# Shaping a minibinder against a Paenibacillus DUF1292 protein

The surface to be covered, on a DUF1292 domain-containing protein from Paenibacillus, runs from a β-sheet across an exposed strand edge to the neighboring helices. It mixes aromatic patches with many acidic side chains. A 73-residue minibinder pairs its second strand with that edge and lays a helix over the sheet.

Target sequence: MSVVVTEAAMRRDEEGNYVGRTVFSLEGHAASYEITFFSKKGKEWDYSLSFAGESGSEEQFLELDSRLEEDDDLFDQLLDAALDAEG

Starting binder: MLYVLMRHRVPFPGGRIMILPVIVRVRERPGGALPGETPEERRRRMEELLREFLGVVMPLVMERIARRVEAAQ

Folding the sequences together gives this model.
């Protein structure tokens, strides 16, 4: 599946938490997405998923969320984009 | 695995109300429960992680939603 990353960032907050962000589009999906990553120590990562702009198909949104749960390669690709942007 | 699915009703210019879904997920931790941790204690710990993450991510999401509404004017 083709993923196009258009924005990526990673920062540390004042408490030392990692807060990352990857904006991307997927082949066959109507809208672009934003995934926000969170980790206290940079080892175990949680995420939040939303549309990056106007809403697309909620069915596709939920399908993507399910895929993120099962496809470690997709998850890691999006996370690595944010990590690489940390400077 | 804990998650929250939220749907925000957001007024956009032109009189449209947009429904913006947000999922927040706390992923499973390798290694599972802490030594001596009961299943209920683990669930409470994971709920606290979710609450902490929501406290971090929701202000960011709401700010970005507000900027999208402003930019659409």
């Amino acid at each position: 599946m083709s993923v196009v990353v258009t924005e990526a960032a990673m920062r540390r907050d004042e408490e030392g938490n990692y807060v990352g962000r990857t904006v991307f589009s997927l082949e066959g999906h109507a809208a672009s997405y934003e995934i926000t990553f969170f980790s206290k120590k940079g080892k175990e990562w949680d995420y939040s998923l939303s549309f990056a702009g106007e809403s697309g198909s909620e069915e596709q949104f939920l399908e993507l969320d399910s895929r993120l749960e099962e496809d470690d390669d997709l998850f890691d690709q999006l996370l690595d984009a944010a990590l690489d942007a940390e400077g | 695995m804990l998650y929250v699915l939220m749907r925000h009703r957001v007024p956009f210019p032109g009189g449209r109300i947009m429904i913006l879904p947000v999922i927040v997920r706390v992923r499973e931790r390798p290694g599972g429960a802490l030594p001596g941790e009961t299943p209920e204690e683990r669930r409470r710990r994971m709920e606290e992680l979710l609450r902490e993450f929501l406290g971090v991510v929701m202000p960011l999401v709401m700010e970005r939603i507000a900027r999208r509404v402003e930019a659409a004017q």

Every structure here, and every gain, loss or tie, is computed rather than measured. Each candidate is compared with the baseline, the best design up to that point.

## Gly32Asp

Does Gly32Asp help, hurt or leave binding alone? The prediction is neutral. Neither residue makes lasting contact with the target from this binder loop, and the baseline stays.

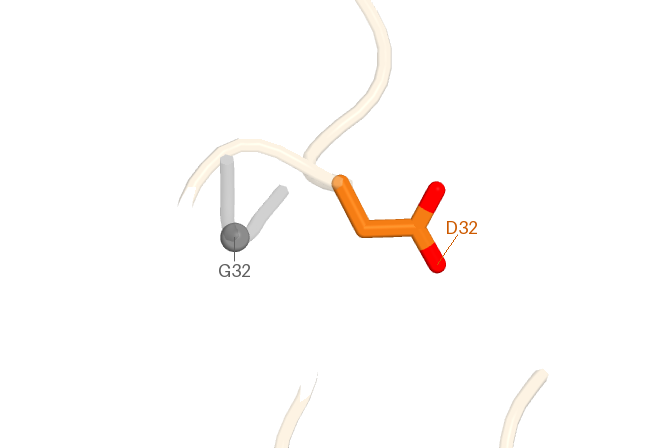
Gly32Asp, with the old binder laid onto the new pose: the old side chain is gray, the new orange, and target residues, here too distant to draw, are blue in close-ups. Dashes in these pictures mark polar contacts in a single prediction; the text follows the consensus of the predictions, so the two can differ.

## Val22Met

Might Val22Met be expected to bind more poorly? Yes, far more poorly. On the binder's second strand, valine only grazes target Ser48, Leu49, Ser50 and Phe61. Methionine yields no reliable bound model, perhaps because a longer side chain lacks room beside the paired strands.

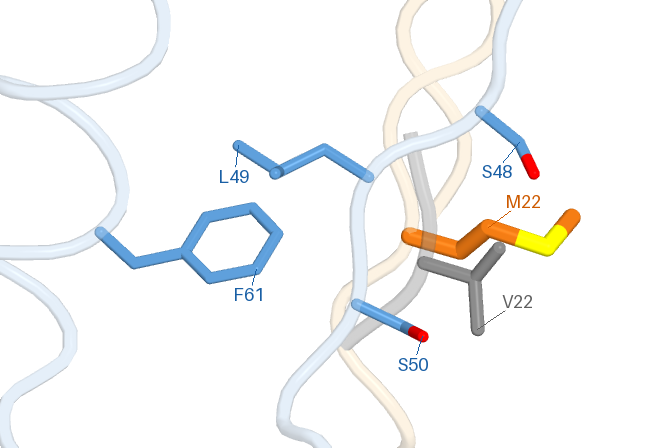
Val22Met beside target Ser48, Leu49, Ser50 and Phe61.

## Leu20Phe

Is the binder predicted to bind better with Leu20Phe? No, about the same. The ring rests against target Ser55, which this second-strand leucine only brushes. A small polar neighbor probably offers an aromatic group little, and leucine stays.

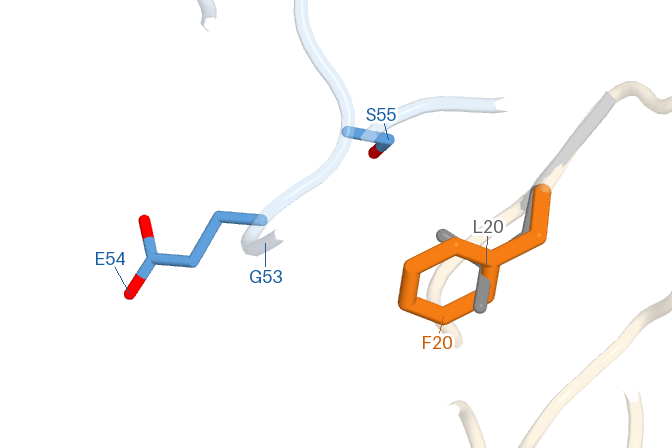
Leu20Phe beside target Gly53, Glu54 and Ser55.

## Ile23Leu

Is Ile23Leu an upgrade or a downgrade? A large predicted downgrade. Binder Ile23 hydrogen-bonds through its backbone to target Ser48 and Leu49 and presses against Phe61 and Asp65. With leucine, the binder cannot be placed with confidence. The two are isomers, so shape likely matters: isoleucine branches next to the backbone, which suits a strand.

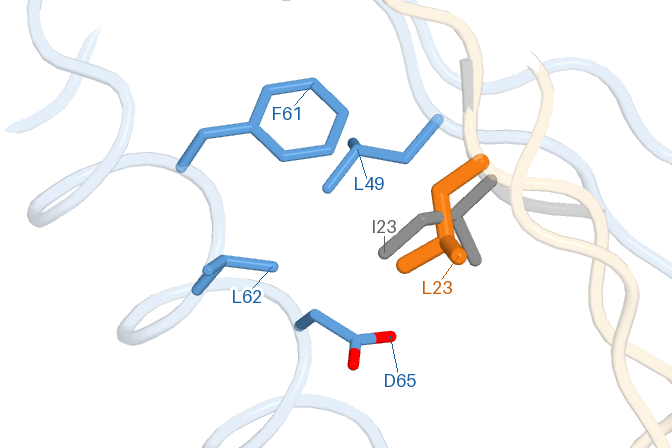
Ile23Leu among target Leu49, Phe61, Leu62 and Asp65.

## Arg68Ile

With Arg68Ile, would the binder hold on more firmly? Yes, far more firmly in the prediction, and this becomes the baseline. From the binder's helix, arginine forms a salt bridge with target Glu34 and hydrogen bonds to the backbone of Phe51 and Ala52. Isoleucine gives these up and simply rests on Gly53.

Meanwhile binder Phe12 and Met18 gain contact with target Glu54, and binder Leu20 with target Phe51. A compact, nonpolar side chain may let this target loop settle against the binder's strands, outweighing the lost polar bonds.

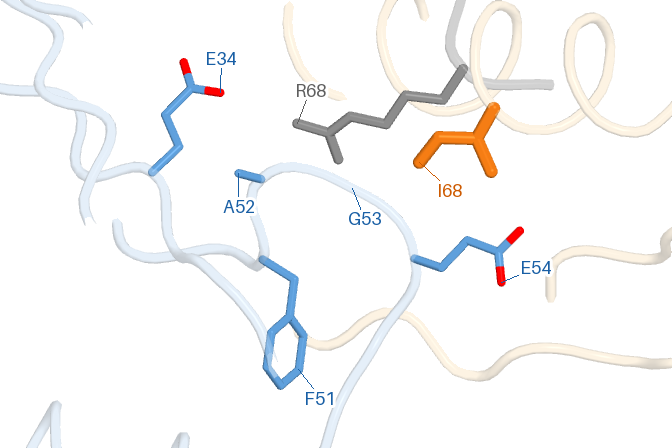
Arg68Ile near target Glu34 and Phe51 through Glu54.

## Val26Tyr and Arg27Met

Do Val26Tyr and Arg27Met together help, hurt or do neither? They hurt predicted binding badly. In the baseline, binder Val26 lies against target Asp46, while Arg27, in the following loop, covers target Tyr47 and Phe75 and pairs with Asp72. No dependable complex emerges. Methionine cannot supply that salt bridge, but either change could be responsible.

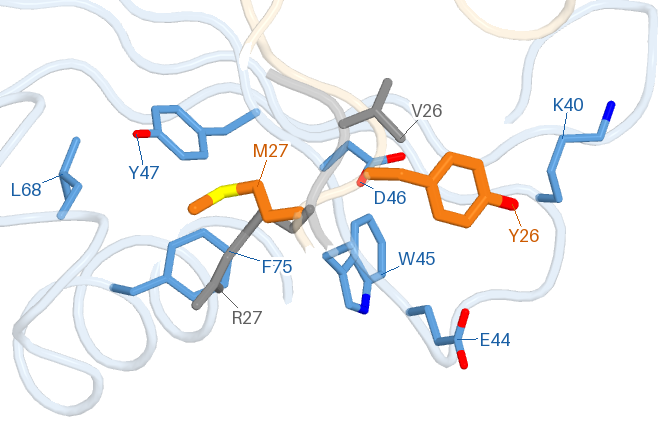
Val26Tyr and Arg27Met laid onto the earlier pose, near target Asp46, Tyr47 and Phe75.

## Arg64Lys

Might Arg64Lys be expected to weaken binding? No, it should bind better, and it is carried forward. Both helix residues form a salt bridge with target Glu34. Lysine trades a hydrogen bond to the target's Ala52 backbone for bonds to Ser50 and the Phe51 backbone, and no longer sits close to target Arg21. Less repulsion and a better-placed charge plausibly explain the gain.

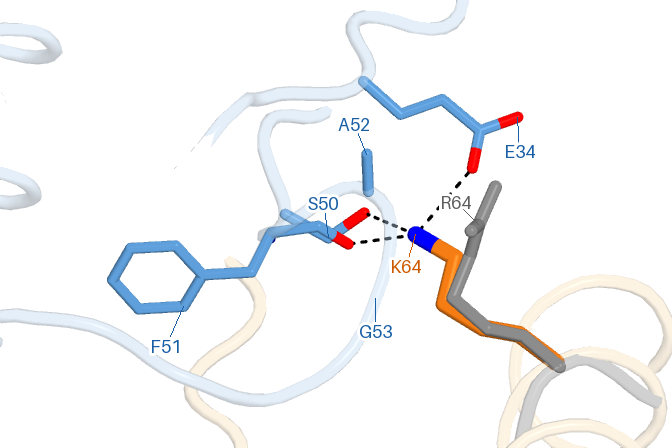
Arg64Lys beside target Glu34, Ser50, Phe51 and Ala52.

## Val26Arg

Does the binder do better with Val26Arg? No, predicted binding is worse. At the end of the second strand, arginine keeps valine's contact with target Asp46 and adds a salt bridge. Yet binder Ile23 and Val24 lose contacts with target Ser48, and binder Met1 leaves target Glu69. The larger residue may shift the strand, at a cost that new hydrogen bonds from binder Arg27 do not repay.

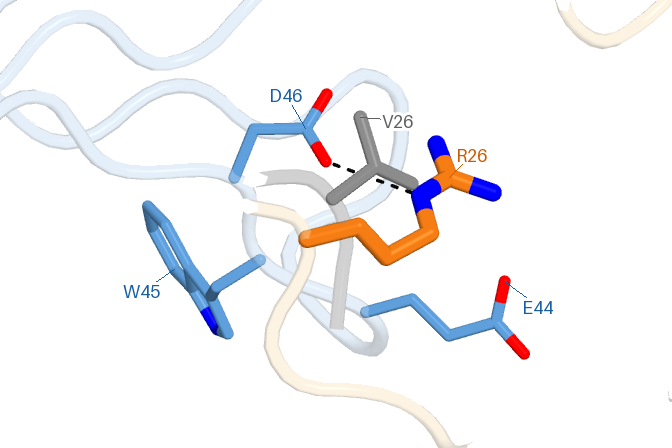
Val26Arg beside target Glu44, Trp45 and Asp46.

## Met1Ser and Leu49Arg

Is Met1Ser with Leu49Arg an upgrade or a downgrade? A predicted upgrade, and both join the baseline. At the binder's tip, serine hydrogen-bonds to target Glu69, which methionine merely leans on. In the helix, leucine's contact with target Lys40 gives way to arginine's salt bridges with Glu44 and Asp46, although binder Arg29 loses its own bridge to Asp46. Both changes suit an acidic surface, so neither can claim the credit alone.

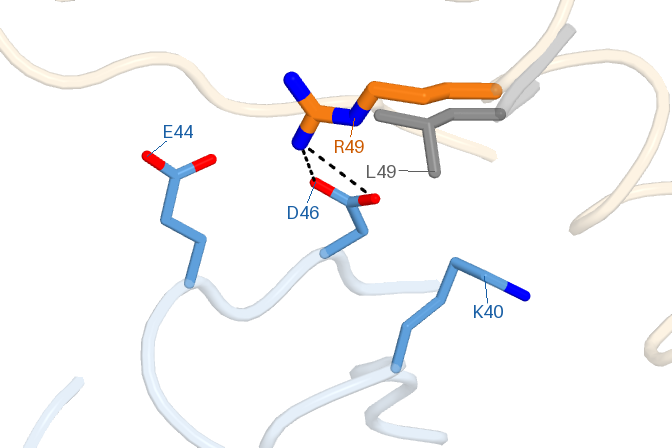
Leu49Arg near target Lys40, Glu44 and Asp46.

## Phe12Leu and Glu52Ala

Would Phe12Leu and Glu52Ala tighten the hold? No, the modelled hold is about as firm, and neither is kept. On the first strand, leucine nearly loses phenylalanine's contact with target Glu54. In the helix, alanine still touches target Phe38 but sheds both a salt bridge to Lys40 and a like-charge approach to Glu15, effects that may cancel.

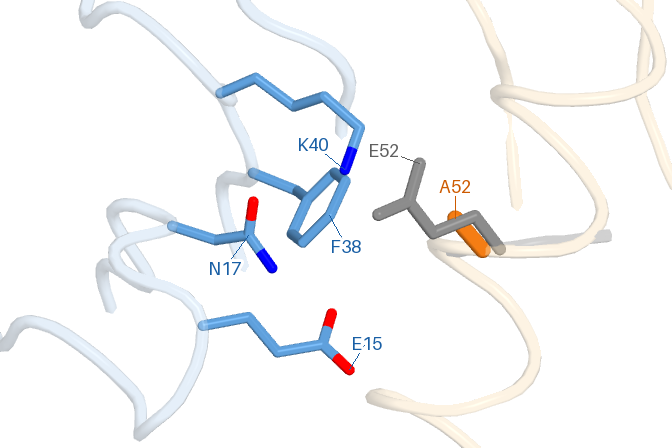
Glu52Ala near target Glu15, Asn17, Phe38 and Lys40.

## Ile23Trp and Glu28His

How do Ile23Trp and Glu28His rate: helpful, harmful or neutral? Very harmful to predicted binding, with no trustworthy placement of the binder. Its loop residue Glu28 has no steady partner on the target, whereas Ile23 sits against target Phe61 and Asp65. Tryptophan's bulk is the likelier culprit, since even leucine fails there, though this pair does not isolate it.

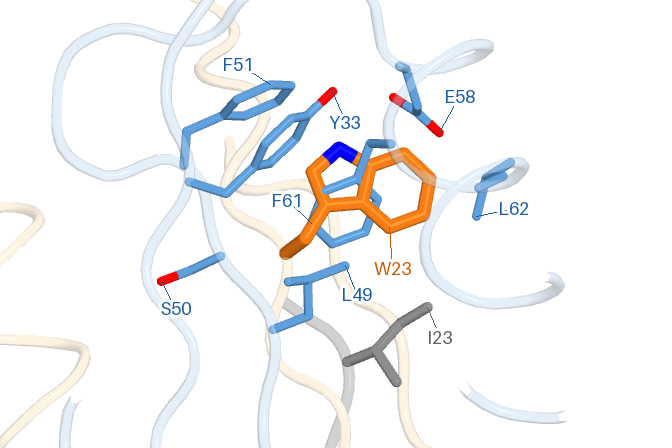
Ile23Trp laid onto the earlier pose, near target Leu49, Phe51 and Phe61.

## Phe12Ala and Arg25Ile

Should we expect poorer binding from Phe12Ala with Arg25Ile? Yes, much poorer, and the bound arrangement becomes uncertain. Binder Arg25 pairs its backbone with target Tyr47 and forms salt bridges to Asp65 and Glu69. Isoleucine has neither the reach nor the charge for those acids. Removing the binder ring that touches target Glu54 may also contribute.

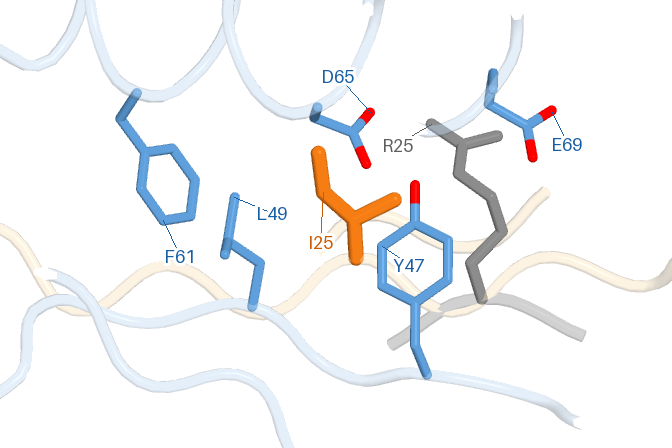
Arg25Ile laid onto the earlier pose, near target Tyr47, Asp65 and Glu69.

## Arg7Tyr

Does Arg7Tyr improve predicted binding? No, it is about the same, so arginine stays. On the first strand, tyrosine still lies against target Glu58 and replaces the salt bridge with a hydrogen bond, apparently an adequate substitute.

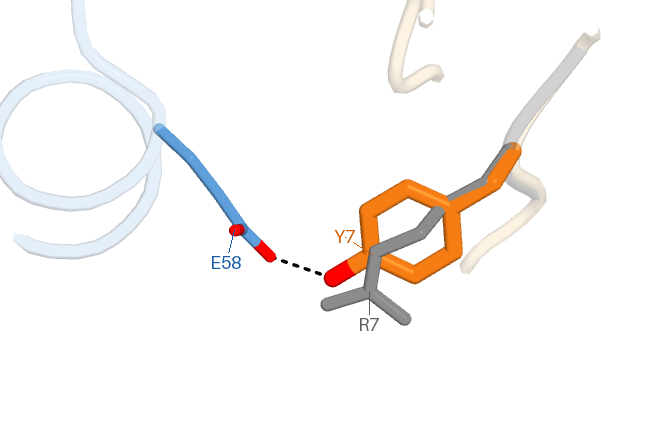
Arg7Tyr beside target Glu58.

## Arg7Ala and Val26Tyr

Is Arg7Ala with Val26Tyr a step up or down? A step down in predicted binding. Alanine loses target Glu58 altogether, while tyrosine exchanges valine's packing against target Asp46 for glancing contacts with Glu44, Asp46 and Glu69. Either loss could account for the decline.

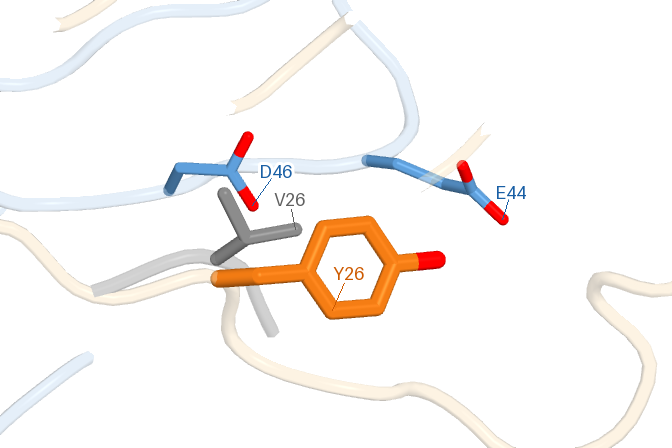
Val26Tyr beside target Glu44 and Asp46.

## Leu5Tyr and Val56Ile

Given Leu5Tyr and Val56Ile, would the binder grip more firmly? No, the computed grip is similar, and the baseline stands. On the first strand, tyrosine hydrogen-bonds to target Glu58 and fills out leucine's faint contacts with Phe61 and Leu62. In the helix, isoleucine keeps target Phe38 but loses Val19. The changes may offset each other, or both may matter little.

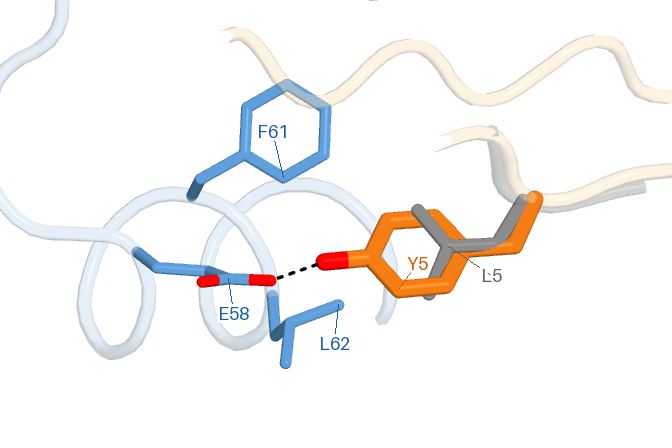
Leu5Tyr near target Glu58, Phe61 and Leu62.

## Pro21Trp and Lys64His

Do Pro21Trp and Lys64His help, hurt or make no difference? They hurt greatly in the prediction. The second-strand proline nestles against target Phe51, Glu58 and Phe61; tryptophan reaches Leu62 and hydrogen-bonds to Glu58 but abandons Phe51. Histidine, shorter than lysine and mostly uncharged, loses the bonds to target Glu34 and Ser50. Binder Arg7 also loses its salt bridge, so the damage may have several sources.

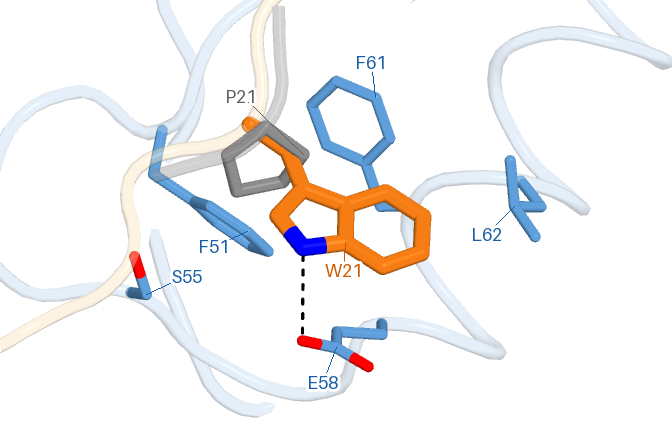
Pro21Trp among target Phe51, Glu58, Phe61 and Leu62.

## Val22Glu and Arg25Val

Might Val22Glu with Arg25Val bind more poorly? Yes, far poorer binding is expected, and no convincing complex forms. The second strand loses its salt bridges to target Asp65 and Glu69 and gains a negative charge beside an already acidic surface. Both changes are plausible causes.

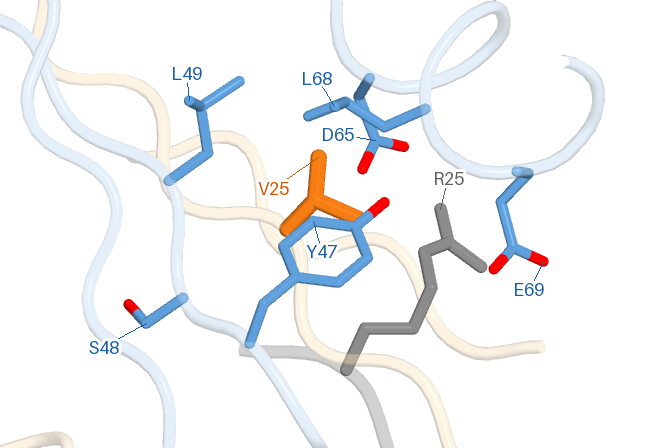
Arg25Val laid onto the earlier pose, near target Tyr47, Asp65 and Glu69.

## Phe53Met

Is binding predicted to improve with Phe53Met? No, it stays about level, and phenylalanine remains. From the helix, both residues cover target Thr36, Phe38, Asp46, Tyr47 and Ser48, suggesting that this patch needs nonpolar bulk more than an aromatic ring.

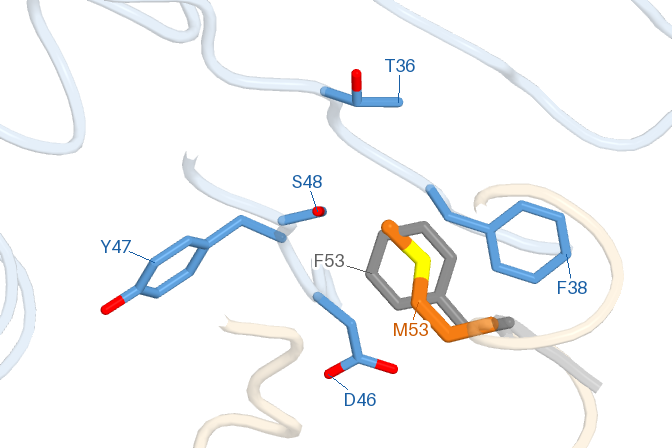
Phe53Met over target Thr36, Phe38, Asp46, Tyr47 and Ser48.

## What the target wants

The best design carries Met1Ser, Leu49Arg, Arg64Lys and Arg68Ile. It is predicted to bind far better than the start, with a confidently modelled interface.

Final binder: SLYVLMRHRVPFPGGRIMILPVIVRVRERPGGALPGETPEERRRRMEERLREFLGVVMPLVMEKIARIVEAAQ

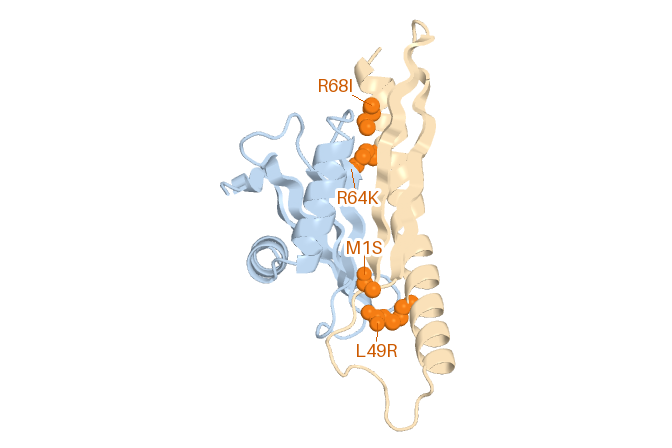
The final complex, with the target pale blue, the binder pale orange and side chains that differ from the start as orange spheres.

The predictions favor a binder strand paired closely with target Tyr47 through Leu49. Binder Val22 and Ile23 give the clearest evidence, since even modest replacements for these β-branched residues are very costly. Keeping Pro21, Arg25 and Arg27 is also favored, with the arginines facing target Asp65, Glu69 and Asp72, although that evidence comes from paired changes.

Along the binder's helix, the predictions favor lysine at 64 for target Glu34, nonpolar isoleucine at 68 against the target's Gly53 loop, and phenylalanine or methionine at 53 over the sheet. Arginine at 49 and serine at 1, taken together, suit the surrounding acids.

They disfavor longer or bulkier side chains at binder positions 22, 23 and 26, and candidates that strip positive charges from the target's acids without supplying another polar partner. An added salt bridge is no guarantee either, particularly when contacts along the paired strand are lost with it.